# Exploring a minibinder's interface with VirG

The target is the regulatory protein VirG from Hyphomicrobiales, possibly a single domain of it.

Target sequence: MALEAAGEEIIGFEDWKLNLSRRQLLDPEGVEVELTTGEFDMLTTFARHAGRVLTRDVLMELTRGRNLEAFDRTIDAQIVRLRRKIETDPKKPQFIKAVRGVGYVFTAKLD

Starting binder sequence: QNEDEDERELRRKIRDYFEEVREEAEEQGDRGAVRRLIEEDFDYFLFFFAEDYGFSERMVRRLFKIILREFEKRLRQ

The two are predicted to dock like this:
């Protein structure tokens, strides 16, 4: 099934397809990229707030809820791994960019 | 920031990152994969702490190796 029926919630960015209903990410060639639950939730949060700088506290609250201290340990790992999976060159990120001292912003163009 | 404070903060962050990898590996039932997962991430890890946080690349490389050895020693217990 190349296309899903009407009613699925999909966020497109730069020819990627983030299917919220199926919790599935397809790259621009239509190949599934496997994400952990935390990686999927973080990418969803970024895509829903594209262009908006999200502080670490806001990212923690939006992706994992209220345990900010425990989740702070997780954020760094998830950003590193997510960039590895969706950036053409994770050492020159084009989608998830740091705003040093403030947080992170999703600069991919939404479709 | 002086280098001693940077080093202490970076040690904490590296340990936290390795602990997150350990927790994930245990959830997947593959405790033996921890070192491989950490080493596969090394170049991206170096970039993250050097560029996003602004830590010295040399310090990140040095502390990564030291803390990995410490971490593996604990895993064997």
């Amino acid at each position: 099934m190349a296309l899903e029926a009407a009613g699925e919630e999909i966020i497109g960015f730069e020819d990627w397809k983030l299917n919220l209903s199926r919790r599935q990410l397809l790259d621009p060639e239509g190949v599934e990229v496997e994400l952990t639950t935390g990686e999927f939730d973080m990418l969803t949060t970024f895509a829903r707030h594209a262009g908006r700088v999200l502080t670490r506290d806001v990212l923690m609250e939006l992706t994992r809820g209220r345990n900010l201290e425990a989740f702070d340990r997780t954020i760094d790992a998830q950003i590193v791994r997510l960039r590895r999976k969706i950036e053409t060159d994770p050492k020159k990120p084009q989608f998830i960019k740091a705003v040093r001292g403030v947080g992170y912003v999703f600069t991919a163009k939404l479709d | 920031q002086n280098e001693d404070e940077d080093e202490r903060e970076l040690r904490r962050k590296i340990r936290d990152y390795f602990e997150e990898v350990r927790e994930e590996a245990e959830e997947q039932g593959d405790r033996g994969a921890v070192r491989r997962l950490i080493e596969e991430d090394f170049d991206y890890f170096l970039f993250f702490f050097a560029e996003d946080y602004g830590f010295s690349e040399r310090m990140v490389r040095r502390l990564f190796k030291i803390i990995l050895r410490e971490f593996e020693k604990r895993l064997r217990q």

All structures here are computed, so every effect on binding is a prediction rather than a measurement.

## The binder's second helix and adjoining loop

What does Y53T do to a binder whose Tyr53 hydrogen-bonds to the target's Arg56 and Asp76 and rests against that aspartate?

The candidate ranks lower than the parent sequence, meaning the best design so far, and is dropped. The model cannot place it on VirG with confidence. Threonine keeps a hydroxyl group but is probably too short to bring it within reach of tyrosine's partners.

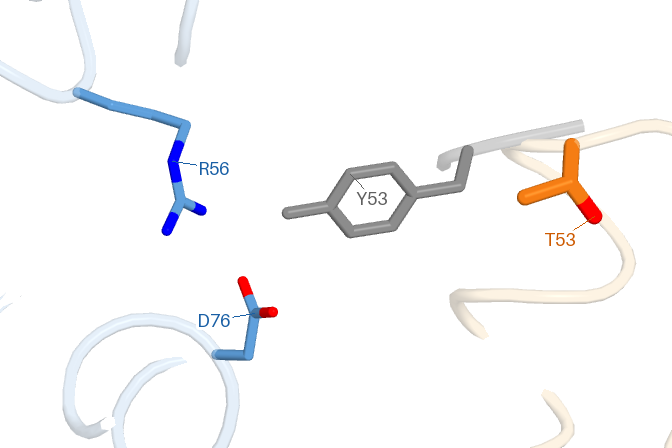
Y53T laid onto the parent's pose, with the old side chain in gray, the new one in orange, and the target's Arg56 and Asp76 in blue. Dashes in these pictures mark polar contacts in a single prediction; only those that persist from model to model count as bonds in the text.

How does F47W fare, enlarging a binder ring that lies against VirG's Lys91 and Pro93?

It is predicted to impair binding, so Phe47 stays. No reliable bound arrangement emerges, and one plausible reading is that tryptophan's fused rings are too bulky to settle against this target loop.

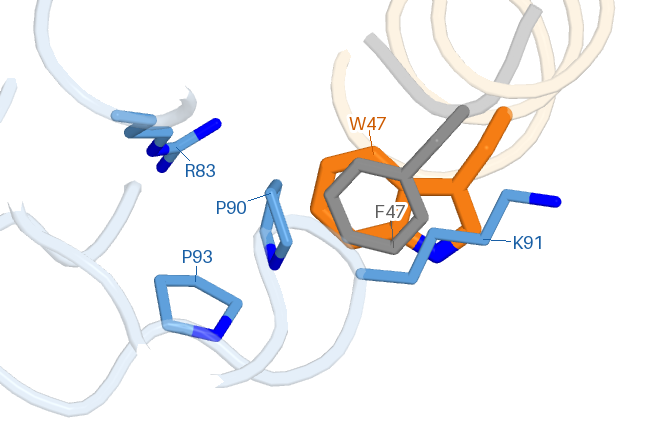
F47W beside the target's Arg83, Pro90, Lys91 and Pro93.

The binder's Tyr44 leans on the target's Arg84 and Pro90, so what follows from Y44V?

The ranking is about the same, and the parent sequence is retained. Val44 touches both of those residues and also the target's Val80. A small hydrophobic side chain appears able to cover this patch without a ring or a hydroxyl.

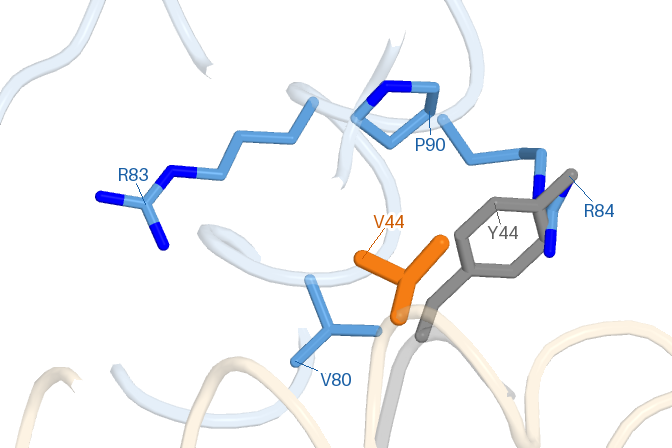
Y44V with VirG's Val80, Arg83, Arg84 and Pro90.

What happens when D43N removes the charge from the binder's Asp43, which only grazes the target's Lys91?

Predicted binding is essentially unchanged, and the mutation is not kept. Asn43 has no lasting contact with VirG, while the binder's Glu20 loses touch with the target's Ala77. The attraction between aspartate and lysine was probably too fleeting to matter.

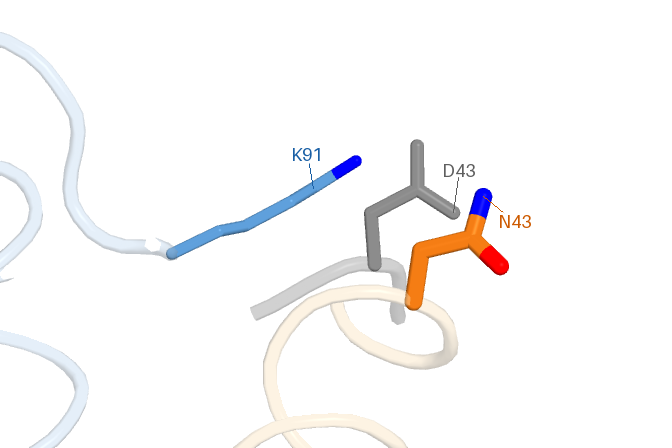
D43N near the target's Lys91.

And G54N, which adds a side chain to a binder loop glycine that just brushes VirG's Arg100?

This candidate ranks level with the parent sequence and does not replace it. Asn54 settles against Arg100. Elsewhere, the binder's Lys13 forms a salt bridge with the target's Asp76, and the binder's Glu24 meets the target's Thr36. Extra contacts do not necessarily add up to a predicted gain.

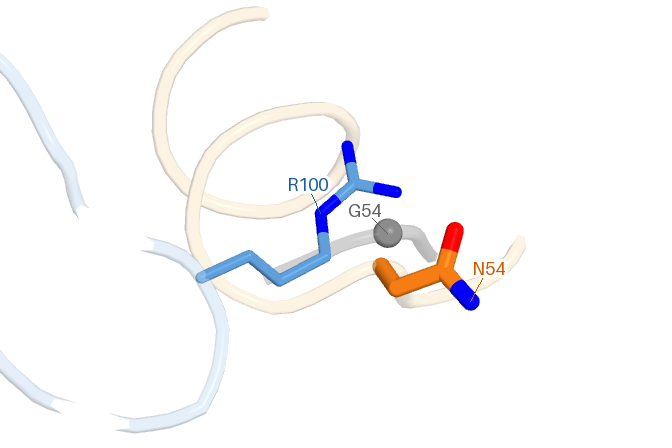
G54N next to VirG's Arg100.

## The binder's first helix

What is the effect of Y17R, given that the binder's Tyr17 lies across the target's Asp76, Ala77 and Val80?

By the model, the candidate is less likely to bind, and Tyr17 remains. No dependable complex is predicted. Although arginine could in principle pair with Asp76, it is probably a poor cover for the nonpolar Ala77 and Val80, and it brings positive charge to a target helix already rich in arginines.

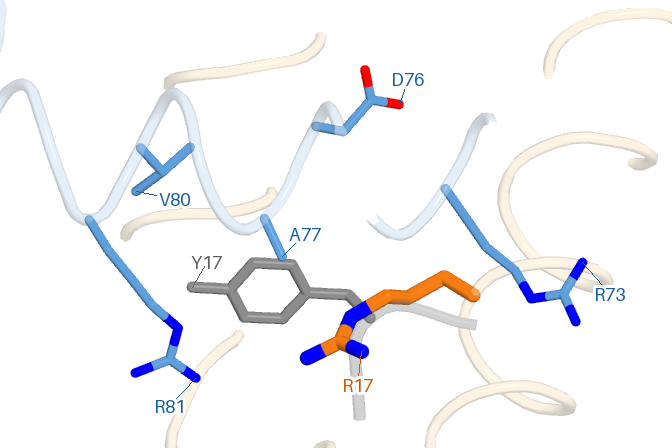
Y17R facing the target's Arg73, Asp76, Ala77, Val80 and Arg81.

The binder's Glu24 forms a salt bridge with VirG's Arg81; how does E24H compare?

There is no clear predicted gain or loss, so glutamate stays. His24 gives up the salt bridge but sits against the target's Thr36 and Arg81. Either this packing compensates, or the charge pair contributes little, as is common for salt bridges exposed to water.

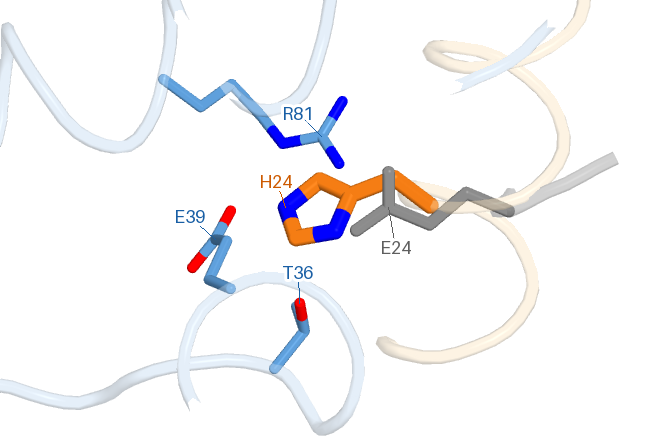
E24H among VirG's Thr36, Glu39 and Arg81.

What comes of V21A, which trims a binder valine that has no consistent contact with the target?

The ranking hardly moves, and the parent sequence stands. Ala21 makes only glancing contact with the target's Arg81, and the binder's Lys13 pairs with the target's Asp76. Valine's extra bulk seems unimportant here.

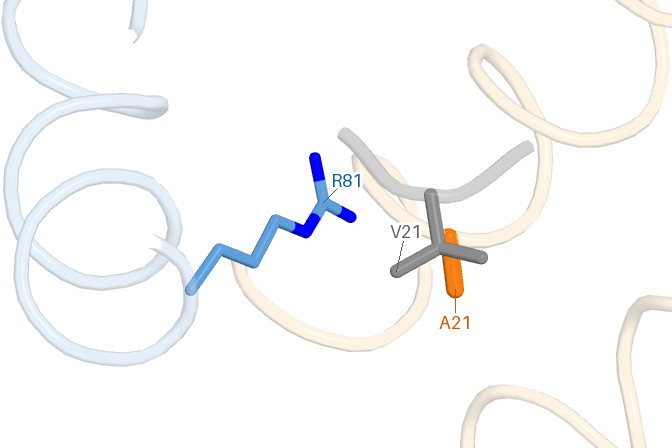
V21A near the target's Arg81.

## Opposite the target helix around Val80

How does the model treat E40A, where the binder's Glu40 scarcely reaches VirG's Arg84?

It finds the candidate about as likely to bind as the parent sequence, which is kept. Ala40 makes no stable target contact, while the binder's Glu51 gains a salt bridge to the target's Arg100. Such a marginal contact with Arg84 presumably leaves little to lose.

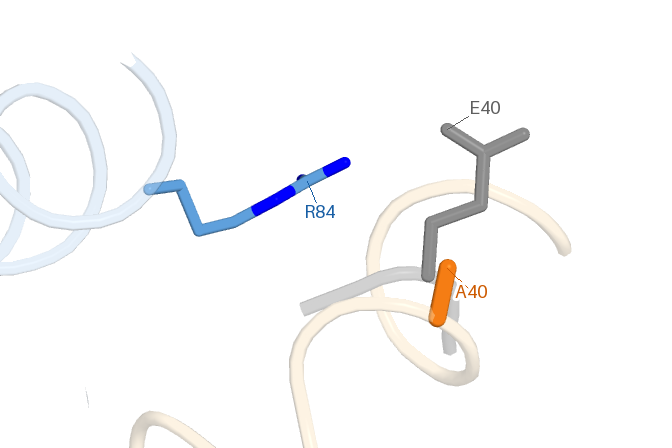
E40A alongside VirG's Arg84.

What about F48I, at a binder phenylalanine that presses on the target's Asp76, Ile79 and Val80?

The result is a predicted loss, and the mutation is discarded. The candidate has no trustworthy bound structure, so its contacts cannot explain why. Since isoleucine is also nonpolar, hydrophobicity alone seems insufficient, and the exact shape may matter.

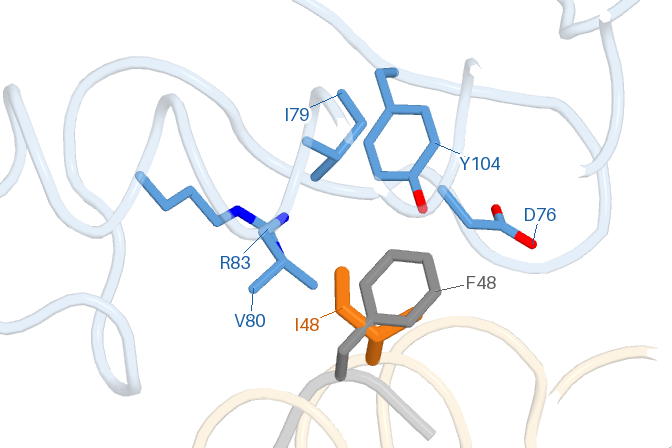
F48I with the target's Asp76, Ile79, Val80, Arg83 and Tyr104.

Where does E20S rank, shortening a binder glutamate that rests on VirG's Thr74 and Ala77?

It ranks higher and becomes the parent sequence. Ser20 still touches Thr74 but no longer reaches Ala77. The glutamate had no salt bridge, so a small neutral side chain may spare the cost of holding an unpaired charge against these uncharged residues.

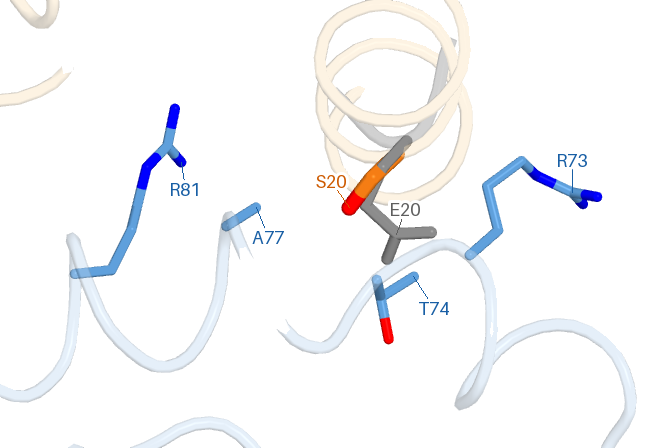
E20S opposite VirG's Arg73, Thr74, Ala77 and Arg81.

With Ser20 in place, what does F48V do where the binder's Phe48 meets the target's Asp76, Ile79 and Val80?

It brings a large predicted gain and is carried forward. Val48 itself touches only Val80, but other contacts shift. The binder's Glu40 now lies against the target's Arg84 and forms a salt bridge with it. The binder's Asp41 meets Val80 while losing its bridge to the target's Arg81, and the binder's Tyr17 leaves Asp76.

A compact side chain may let the second helix seat more favorably. Isoleucine, just one carbon larger, may not allow this, but it was tried with Glu20 still present, so the comparison does not isolate size.

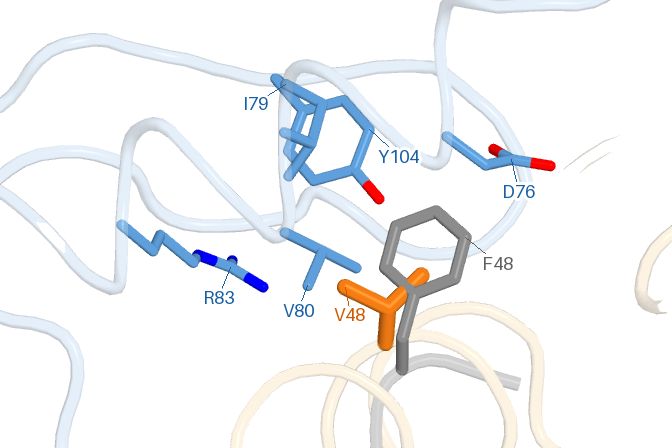
F48V with VirG's Asp76, Ile79, Val80, Arg83 and Tyr104.

## The target's strands and loops

The binder's Asp52 forms a salt bridge with VirG's Arg83, nestles against its Ala98 and Tyr104, and hydrogen-bonds to that tyrosine; what does D52I change?

The candidate ranks far lower, so Asp52 is retained. The model finds no convincing placement for it on the target. Isoleucine can supply neither the salt bridge nor the hydrogen bond, which probably leaves the polar groups of Arg83 and Tyr104 without a partner.

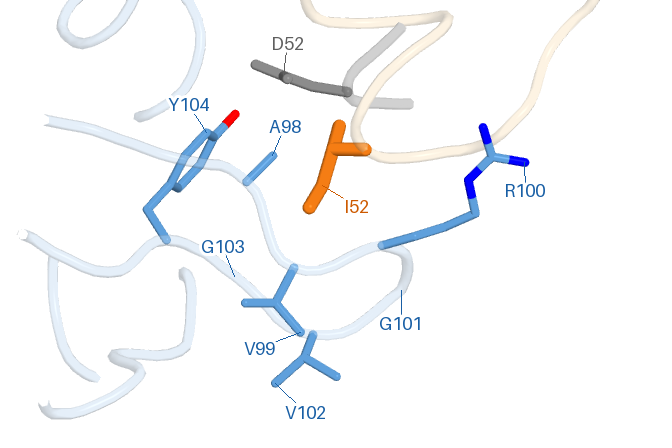
D52I beside the target's stretch from Ala98 through Tyr104.

What results from Q28N, which shortens a binder glutamine in faint contact with the target's Thr36?

The predicted effect is neutral, and Gln28 stays. Asn28 has no persistent target contact. The binder's Tyr53 gains packing against the target's Arg56, and the binder's Lys13 moves clear of that like charge, but the binder's Glu40 loses packing against the target's Arg84. These shifts may be minor or may offset one another.

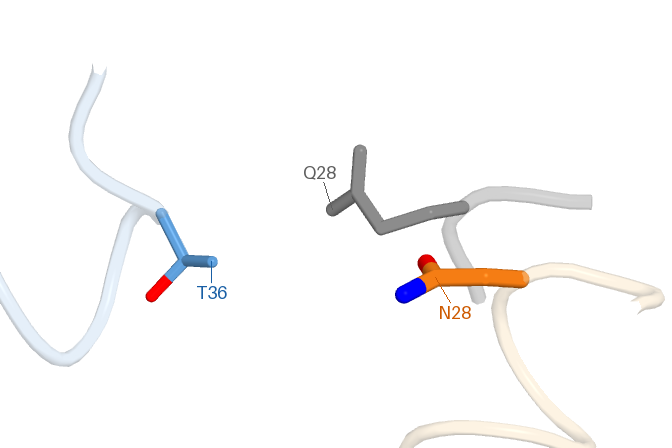
Q28N near VirG's Thr36.

How does F47T turn out, now that the binder's Phe47 contacts the target's Arg83, Lys91 and Pro93?

The mutation is predicted to improve binding and joins the parent sequence. Thr47 keeps the contact with Pro93 and hydrogen-bonds to the backbone of the target's Pro90. The binder's Val48 now also reaches VirG's Asp76 and Ile79, although the binder's Glu24 and Glu40 lose packing against VirG's Thr36 and Arg84, respectively.

Together with the predicted loss for tryptophan, this suggests that the loop suits a small side chain able to bond to its backbone better than a broad ring.

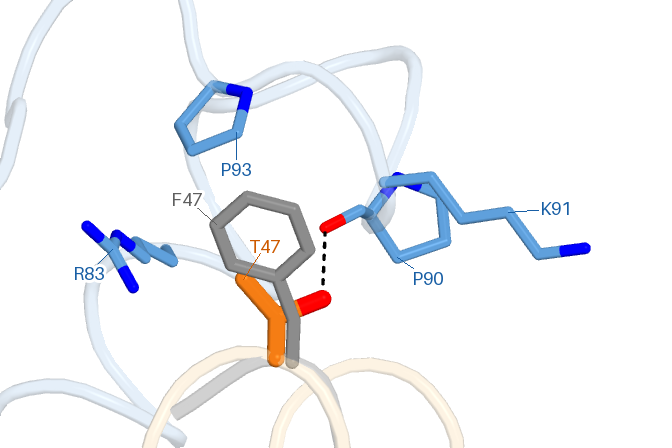
F47T beside VirG's Arg83, Pro90, Lys91 and Pro93.

## Charged positions on both binder helices

What does D41E do by lengthening a binder aspartate that touches the target's Val80 and forms a salt bridge with its Arg84?

It leaves the ranking much as it was and is not adopted. Glu41 preserves those contacts and adds packing and a salt bridge with the target's Arg81, which also hydrogen-bonds to the binder's Ser20. The cost of ordering a longer, more flexible side chain may cancel the benefit.

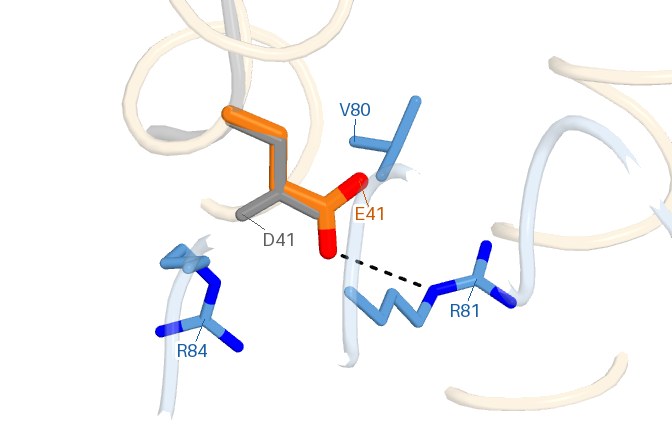
D41E facing the target's Val80, Arg81 and Arg84.

The binder's Lys13 has no regular partner on VirG in the parent sequence, so how does K13R fare?

By the model, binding is about equally likely, and lysine is kept. Arg13 forms a salt bridge with the target's Asp76 but also approaches the target's positively charged Arg56. Attraction and repulsion plausibly balance.

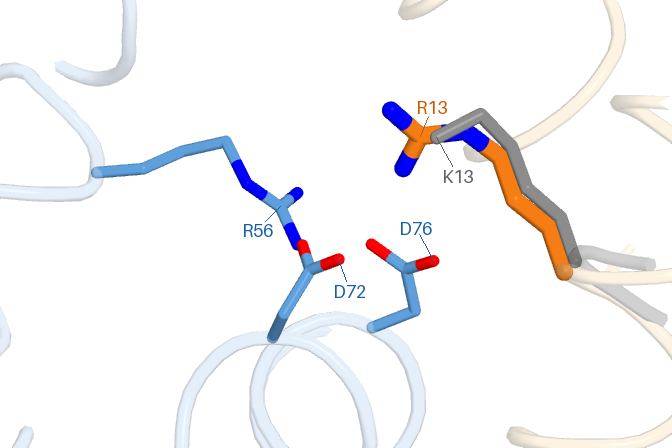
K13R among VirG's Arg56, Asp72 and Asp76.

What happens with R12S, which replaces a binder arginine that makes no sustained contact with the target?

The candidate ranks alongside the parent sequence, which stays as it is. Ser12 does not engage VirG either, although the binder's Tyr53 gains packing against the target's Arg56. The position probably lies outside the working interface.

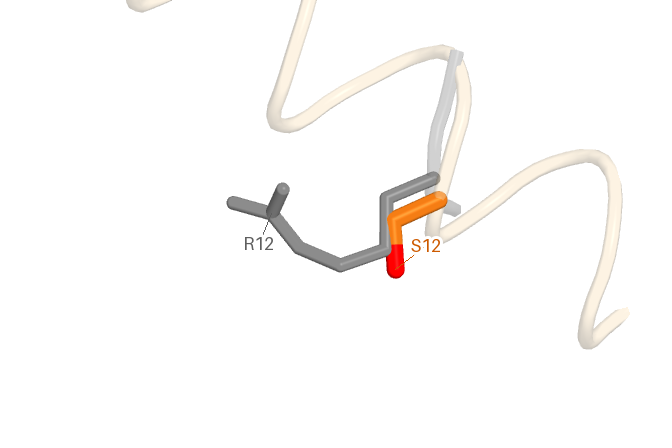
R12S on the binder, with no target residue close enough to be drawn.

## The interface as a whole

The best design carries E20S/F47T/F48V. It ranks far higher than the starting binder, and its interface is predicted with confidence.

Final binder sequence: QNEDEDERELRRKIRDYFESVREEAEEQGDRGAVRRLIEEDFDYFLTVFAEDYGFSERMVRRLFKIILREFEKRLRQ

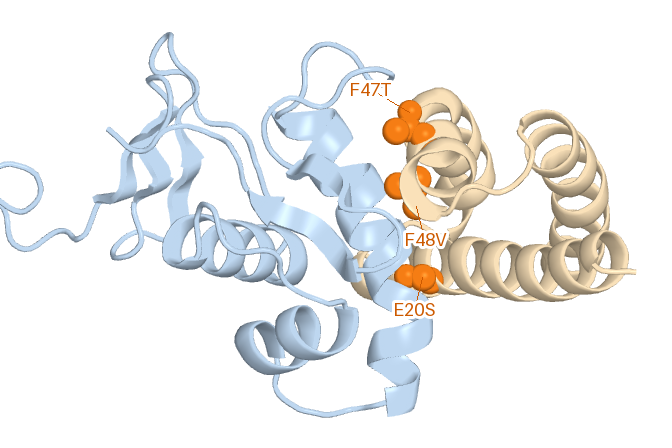
The whole final complex, with VirG in pale blue, the binder in pale orange, and the side chains that differ from the start as orange spheres.

What does VirG want from a binder?

The predictions favor keeping three binder residues as anchors, though each was tested against only one substitute. Asp52 offers a carboxylate to the target's Arg83 and Tyr104. Tyr53 has the reach to hydrogen-bond with the target's Arg56 and Asp76, and Tyr17 spreads a ring over the target's Asp76, Ala77 and Val80.

Around these anchors, the model prefers compact binder side chains: valine at 48 against the target's Ile79 and Val80, threonine at 47 for the backbone of the target's Pro90, and neutral serine at 20 beside the target's Thr74. Acidic binder residues complement VirG's arginines, with Glu23 pairing with Arg73, and Glu40 and Asp41 with Arg84. The binder's Tyr44 also sits in the interface, although valine does about as well there in the starting design.

The predictions argue against a hydrophobic replacement for Asp52, a short one for Tyr53, arginine at 17, tryptophan at 47 and, at least alongside Glu20, isoleucine at 48. They give little reward for extra salt bridges or contacts at the rim, and favor a close fit of size and polarity at the center.